# Side-chain swaps in a nanobody against a Hit-family phosphohydrolase

How can a nanobody grip a surface that mixes oily side chains with charges and exposed backbone? Apolar groups gain from being covered, while polar groups need new partners when they lose water. This site on adenosine phosphoramidase, a promiscuous Hit-family phosphohydrolase from Exiguobacterium, poses both problems. The structures and binding outcomes here are all predictions, with no measured affinities behind them.

Target sequence: MQKDNCIFCKIAKHEVPSHKVFENDEVLAFLDLSQVTKGHTLVIPKQHADHVYDLSVEDAQSVFAVVPEISRALQKETQAAGINILSNTGKVAGQSVSHFHIHLIPRHDKHDGFGAKWEVHNEDYTAEELAILANSISTHL

Starting nanobody: QVQLQESGGGLVQAGGSLRLSCAASGSIDSFYSITWYRQAPGKQREWVATMWYNGYLAYASSVEGRFTLSRDNAKNTVYLQMNSLKPEDTAVYYCNLFTSDDGYWGQGTQVTVSS

Here is the predicted structure of the unmutated complex.
Amino acid sequence: MQKDNCIFCKIAKHEVPSHKVFENDEVLAFLDLSQVTKGHTLVIPKQHADHVYDLSVEDAQSVFAVVPEISRALQKETQAAGINILSNTGKVAGQSVSHFHIHLIPRHDKHDGFGAKWEVHNEDYTAEELAILANSISTHL
Amino acid sequence: QVQLQESGGGLVQAGGSLRLSCAASGSIDSFYSITWYRQAPGKQREWVATMWYNGYLAYASSVEGRFTLSRDNAKNTVYLQMNSLKPEDTAVYYCNLFTSDDGYWGQGTQVTVSS
Repeated sequence: MQKDNCIFCKIAKHEVPSHKVFENDEVLAFLDLSQVTKGHTLVIPKQHADHVYDLSVEDAQSVFAVVPEISRALQKETQAAGINILSNTGKVAGQSVSHFHIHLIPRHDKHDGFGAKWEVHNEDYTAEELAILANSISTHL
Repeated sequence: QVQLQESGGGLVQAGGSLRLSCAASGSIDSFYSITWYRQAPGKQREWVATMWYNGYLAYASSVEGRFTLSRDNAKNTVYLQMNSLKPEDTAVYYCNLFTSDDGYWGQGTQVTVSS
């Protein structure tokens, strides 16, 4: 359920302090200390899951159920023009703590402190290849 | 693996000072937090102070203004400076380090404050 060697589990058990934004029986939200932008918030399930792959359906529902209201509170407080909602899985994707979490990152403009590089590779694929790929992915569901 | 060793405990009269050290004996690629806890006989372990990776410091209200965290990067050591000690500060003090993937505990160091 929760792990003694996980800092986010300790925070969820209130054994290490945090700057809490929201809490219910299943979910905790608190400020990320890096504050990529003002109001940068983490949303975590209280039950430990390393990655999105380990997340139960119930925990996935619980976590995302609170994201809209926290996002609206962040917009009101920061006057943000937008928000990035992201979760990183694995070190290559930038996951720094091995406890599933969603980042809520308020956005004001393209120079505010958050950036993602998305190189487009659409020329590498035909429509037929994409249809085959979509079907292939579906076979693993 | 990282091993932690606390030192600097001892016997001191009320109003005195001690400096605890938490030294890492292995390579630390990164840390998320370093926390001091204390536990008096027959009581639950109590949070004392935390240093996060970004340098932010937090203290329990019972020690704020009296205890100070600091770090010596060259020695891989975190210090807890304890001033104006009270008999109520008597406990075994533990250092706890969290990385992104794991957590480590030291063996503890005894602090005894006589009245």

Numbering runs sequentially along each chain rather than by an antibody scheme. Every swap is in the nanobody, and each design is compared with the incumbent, the best so far.

## Thr35 to Val

Swapping Thr35 to Val in CDR1 gives a large predicted gain. Threonine has no stable contact, whereas valine rests against the target's Val16. The two are similar in shape, so replacing a hydroxyl with a methyl probably suits this apolar neighbor. Nanobody Ser33 also gains contact with target Ile7, while nanobody Tyr37 loses its hydrogen bond to the backbone of target Glu15. This design becomes the incumbent.

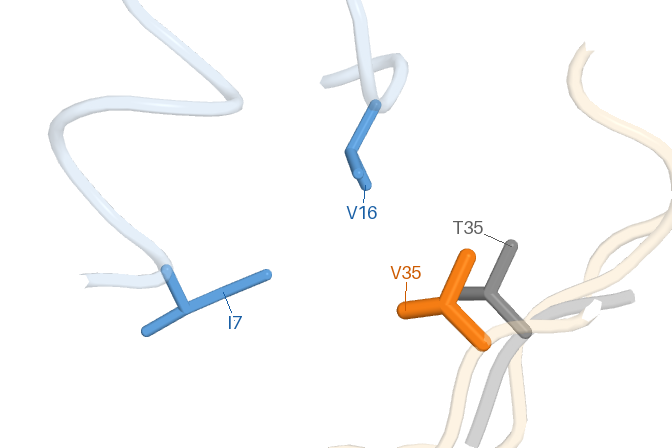
Thr35 to Val beside target Ile7 and Val16, with the old side chain gray, the new one orange and target residues blue. The close-ups each come from a single predicted structure, whose polar contacts are dashed; the text follows the consensus of the predictions, so the two can differ.

## Ala58 to Met

Changing Ala58 to Met in CDR2 is predicted to improve binding. Alanine makes no lasting contact, but the longer methionine reaches the target's Pro17, plausibly covering more of its apolar ring. Met58 is carried forward.

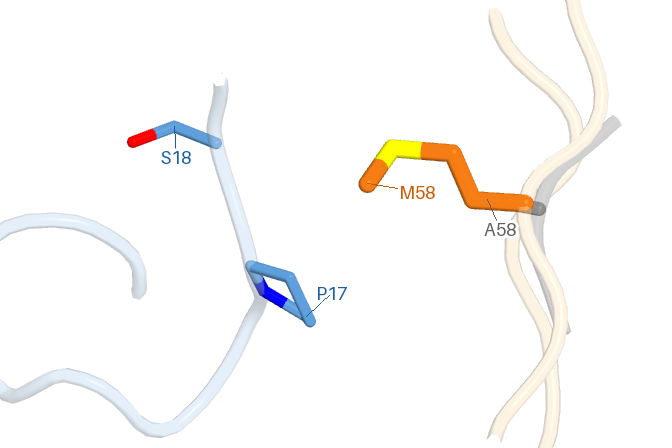
Ala58 to Met near target Pro17 and Ser18.

## Asn54 to Trp and Gly103 to Ser

With Asn54 to Trp in CDR2 and Gly103 to Ser in CDR3, predicted affinity decreases sharply. Asn54 hydrogen-bonds to the backbone of target Leu33, while tryptophan instead leans on target Ser34. Gly103 shares a backbone-to-backbone hydrogen bond with target Asn5, which serine reduces to simple contact. Either lost bond could matter, and the incumbent stays.

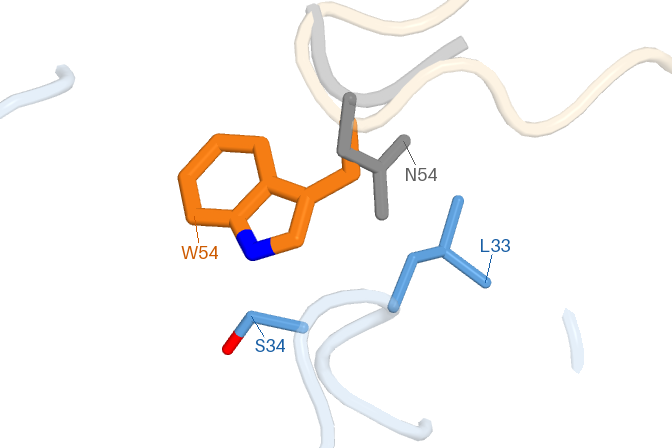
Asn54 to Trp with target Leu33 and Ser34.

## Gly103 to Gln

On its own, Gly103 to Gln is computed to be strongly unfavorable. Glutamine touches target Asn5 and hydrogen-bonds to the backbone of target Asp4, but glycine's backbone pairing disappears. The bond from nanobody Asp102 to target Asn5 also goes, although nanobody Asp101 gains one. Serine and glutamine both lose the pairing, suggesting that it needs glycine's small size or flexibility. Glycine is kept.

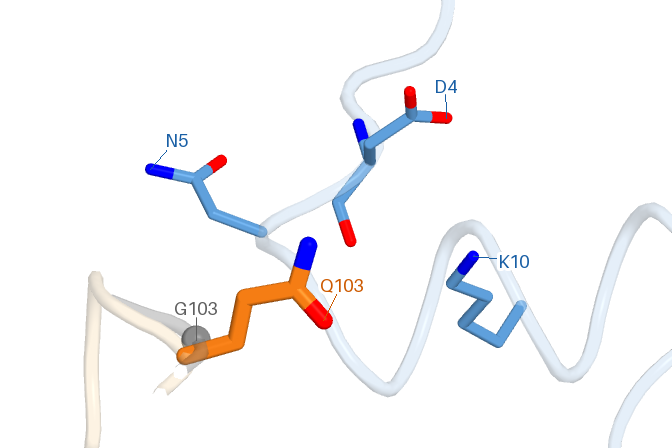
Gly103 to Gln among target Asp4, Asn5 and Lys10.

## Trp52 to Glu and Asp102 to Val

Combining Trp52 to Glu in CDR2 with Asp102 to Val in CDR3 ranks far lower. In the incumbent, Trp52 covers the target's Ile7, Val16 and Leu33, and Asp102 hydrogen-bonds to target Asn5. The variant cannot be placed reliably, so its contacts are unknown. A charge facing that oily patch is a plausible cause, though not an isolated one. Neither swap survives.

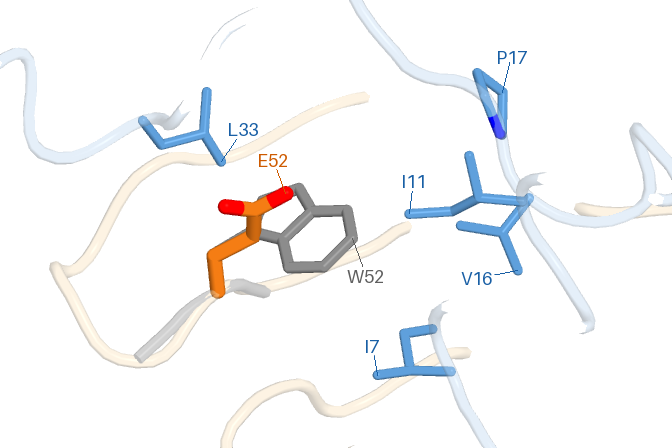
Trp52 to Glu, overlaid on the earlier design's pose, with target Ile7, Ile11, Val16, Pro17 and Leu33.

## Tyr32 to Val and Tyr56 to Asn

Together, Tyr32 to Val in CDR1 and Tyr56 to Asn in CDR2 are predicted to impair binding. Tyr32 spans target Ile7, Phe8 and Val97, whereas valine keeps only Val97. Tyr56 lies against target His19 and Leu33 and hydrogen-bonds to the histidine, while asparagine merely grazes Leu33. Both swaps shed aromatic surface, so this design cannot apportion the loss. The incumbent stands.

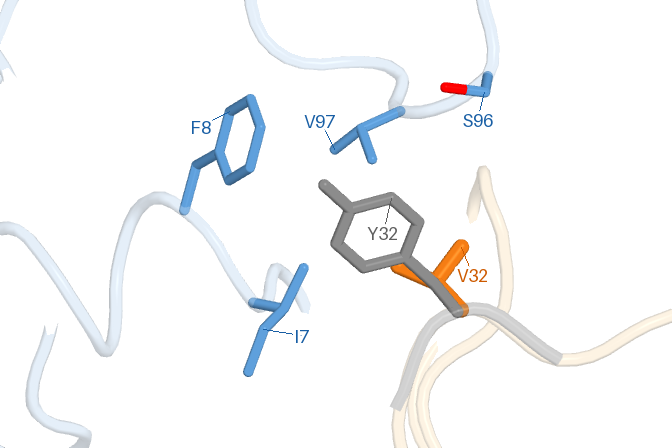
Tyr32 to Val facing target Ile7, Phe8, Ser96 and Val97.

## Val35 to Trp

Replacing Val35 with Trp brings a large predicted loss. Tryptophan extends the contact from target Val16 to Ile7 and Lys10, but nanobody Ser33 loses its hold on Ile7. The bulky ring probably crowds a space that valine fits, so touching more residues need not help. Valine remains.

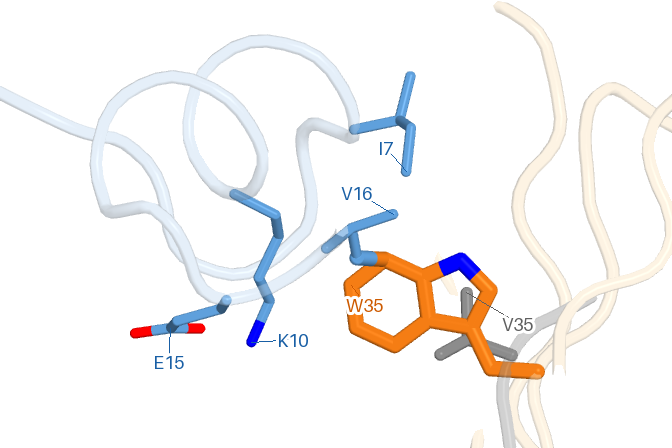
Val35 to Trp among target Ile7, Lys10, Glu15 and Val16.

## Ser33 to Ala and Asn96 to Glu

Predicted affinity increases with Ser33 to Ala in CDR1 and Asn96 to Glu in CDR3. Alanine keeps serine's contact with target Ile7 while removing a hydroxyl beside that apolar group. Asn96 only brushes target Lys10, whereas glutamate forms a salt bridge with it. Either change could explain the gain, and both enter the incumbent.

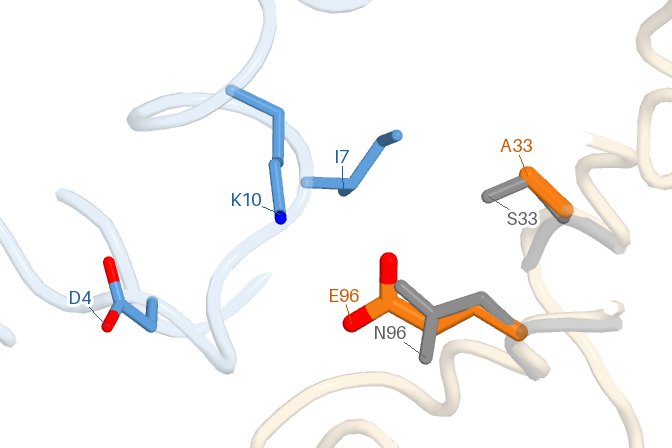
Ser33 to Ala and Asn96 to Glu with target Asp4, Ile7 and Lys10.

## Ala33 to Met and Phe98 to Met

The pairing of Ala33 to Met with Phe98 to Met in CDR3 ranks much lower. Met33 adds target Val16 to the Ile7 contact, and Met98 meets the same target residues as phenylalanine: Asn5, Cys6, Ile7 and Lys10. Elsewhere, nanobody Tyr32 leaves target Phe8, and hydrogen bonds to the backbone of target Ser34 and Ser98 vanish, though one to Ser96 appears. Either swap may shift how the nanobody sits. Both are dropped.

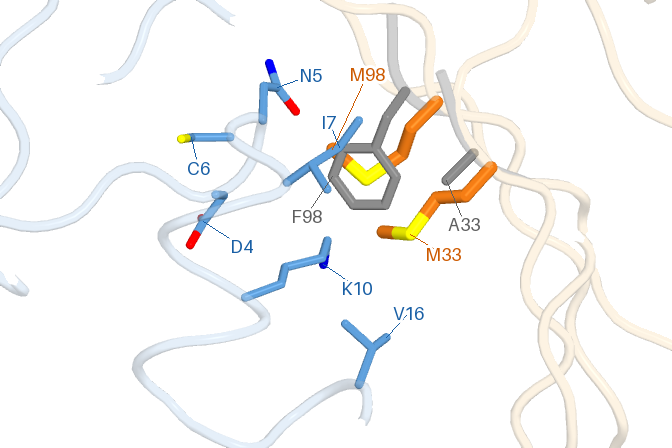
Phe98 to Met and Ala33 to Met with target Asp4, Asn5, Cys6, Ile7, Lys10 and Val16.

## Met58 to Ile and Asp101 to Glu

Met58 to Ile, together with Asp101 to Glu in CDR3, is computed to be unfavorable. Isoleucine still meets target Pro17. Asp101 skims target Asn5 and Ser98, and glutamate is just as marginal near target Lys3, Lys91 and Ser98. These contacts do not explain the loss, and the incumbent is unchanged.

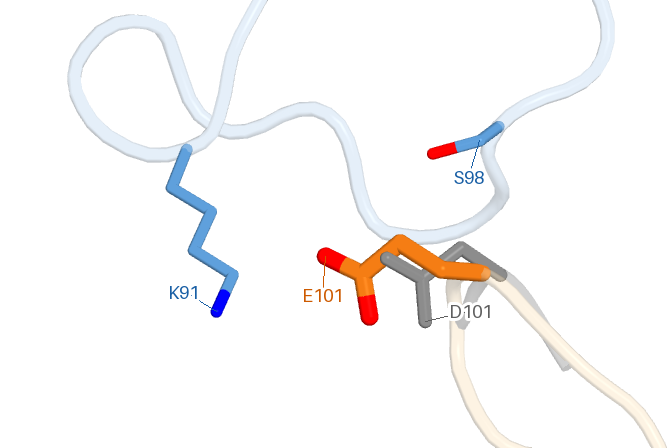
Asp101 to Glu near target Lys91 and Ser98.

## Phe98 to Ala

Trimming Phe98 to Ala is predicted to impair binding severely. The ring's contacts with target Asn5, Cys6, Ile7 and Lys10 shrink to a faint touch on Ile7. Nanobody Val35 also loses target Val16, which nanobody Tyr37 now meets. This lone swap suggests that the ring anchors the interface, and Phe98 is retained.

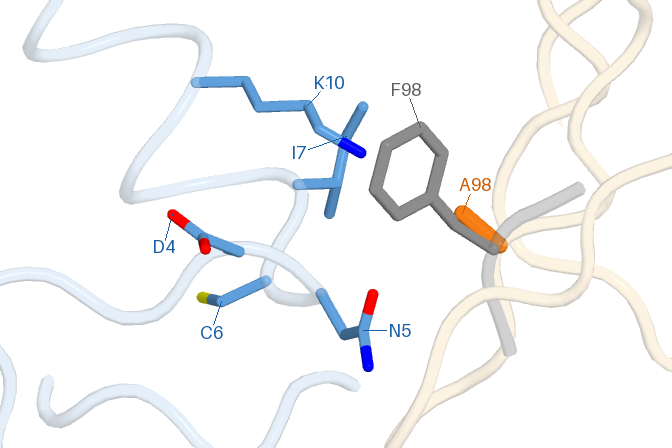
Phe98 to Ala with target Asp4, Asn5, Cys6, Ile7 and Lys10.

## Ser100 to Tyr

Swapping Ser100 to Tyr in CDR3 leaves predicted affinity about level. Tyrosine preserves the backbone pairing with target Ser98, lies along target Lys91 and Gln95 through Ser98, and hydrogen-bonds to Gln95. The cost of stripping water from this largely polar surface may offset the added contact. Serine stays.

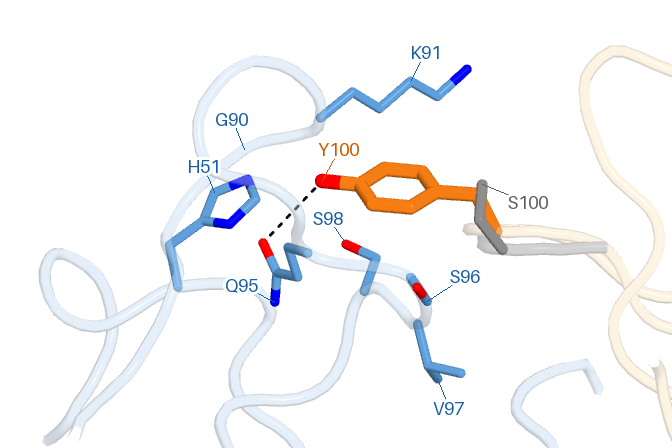
Ser100 to Tyr with target His51, Gly90, Lys91, Gln95, Ser96, Val97 and Ser98.

## Tyr56 to Phe

Tyr56 to Phe is a predicted loss. Phenylalanine keeps target Leu33 but loses both the hydrogen bond and the packing with target His19. Only a hydroxyl is removed, so the histidine interaction appears to matter, consistent with the Asn56 design. Tyrosine is kept.

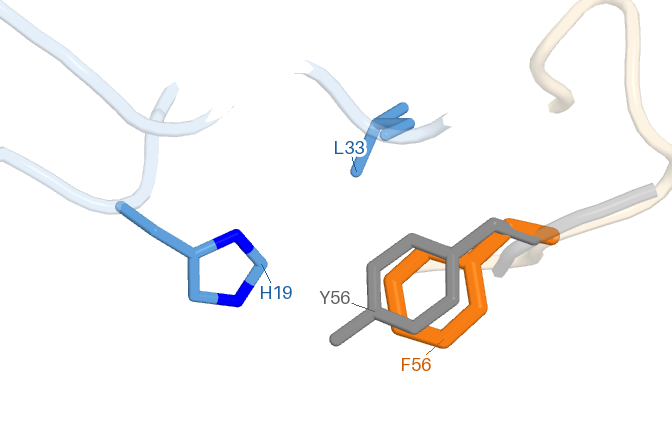
Tyr56 to Phe beside target His19 and Leu33.

## Phe98 to Tyr and Asp102 to Val

The design with Phe98 to Tyr and Asp102 to Val ranks lower. Tyrosine keeps phenylalanine's partners, but valine cannot make aspartate's hydrogen bond to target Asn5 and hardly reaches it. The salt bridge from nanobody Glu96 to target Lys10 also breaks. Lost polar contacts may be responsible, but neither swap is isolated, and neither is adopted.

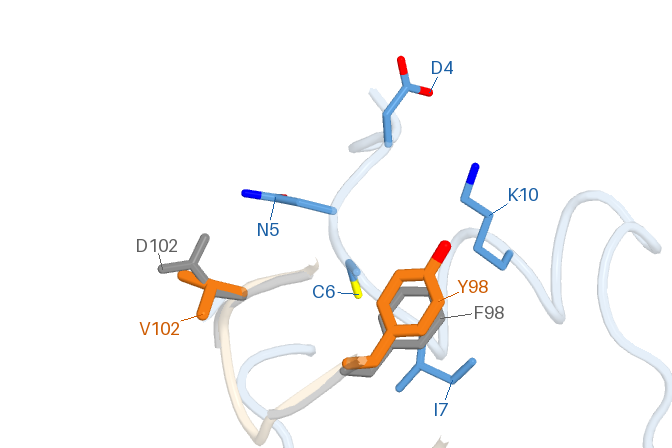
Phe98 to Tyr and Asp102 to Val with target Asp4, Asn5, Cys6, Ile7 and Lys10.

## Tyr32 to Val and Glu96 to Asp

Tyr32 to Val with Glu96 to Asp is computed to be roughly neutral. Valine again gives up target Ile7 and Phe8, and the shorter aspartate loses the salt bridge to target Lys10. Nanobody Trp52 gains target Ile11, possibly compensating. Neither Tyr32 nor the bridge looks essential, which points toward position 56 as the problem in the earlier Val32 design. The incumbent holds.

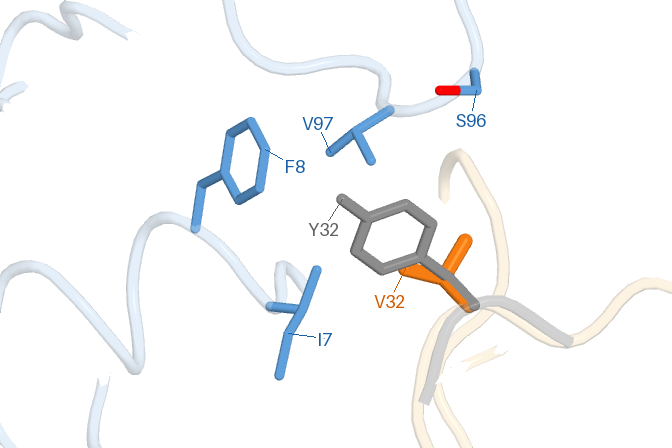
Tyr32 to Val with target Ile7, Phe8, Ser96 and Val97.

## What this target wants from a binder

The best design carries Ser33 to Ala, Thr35 to Val, Ala58 to Met and Asn96 to Glu. It ranks far above the start, and its interface is modelled with confidence.

Final nanobody: QVQLQESGGGLVQAGGSLRLSCAASGSIDSFYAIVWYRQAPGKQREWVATMWYNGYLMYASSVEGRFTLSRDNAKNTVYLQMNSLKPEDTAVYYCELFTSDDGYWGQGTQVTVSS

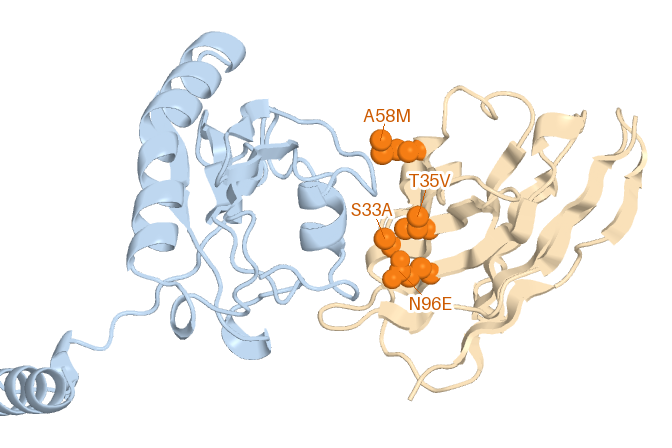
The final complex, with the target pale blue, the nanobody pale orange and side chains that differ from the start as orange spheres.

The predictions favor well-fitted apolar cover: compact Val35 on target Val16, long Met58 on target Pro17 and the Phe98 ring over target Asn5 to Ile7 and Lys10. Small Ala33 and broad Trp52 also seem suited to the patch around target Ile7, though neither is tested alone.

Among polar contacts, they favor Tyr56 with its hydroxyl toward target His19, and Gly103 pairing with the backbone of target Asn5. The case for Asn54, Glu96 and Asp102 rests on combined swaps, while positions 32 and 100 appear more tolerant.

They argue against great bulk at 35, a side chain at 103, loss of the ring at 98 or the hydroxyl at 56, and probably a charge at 52.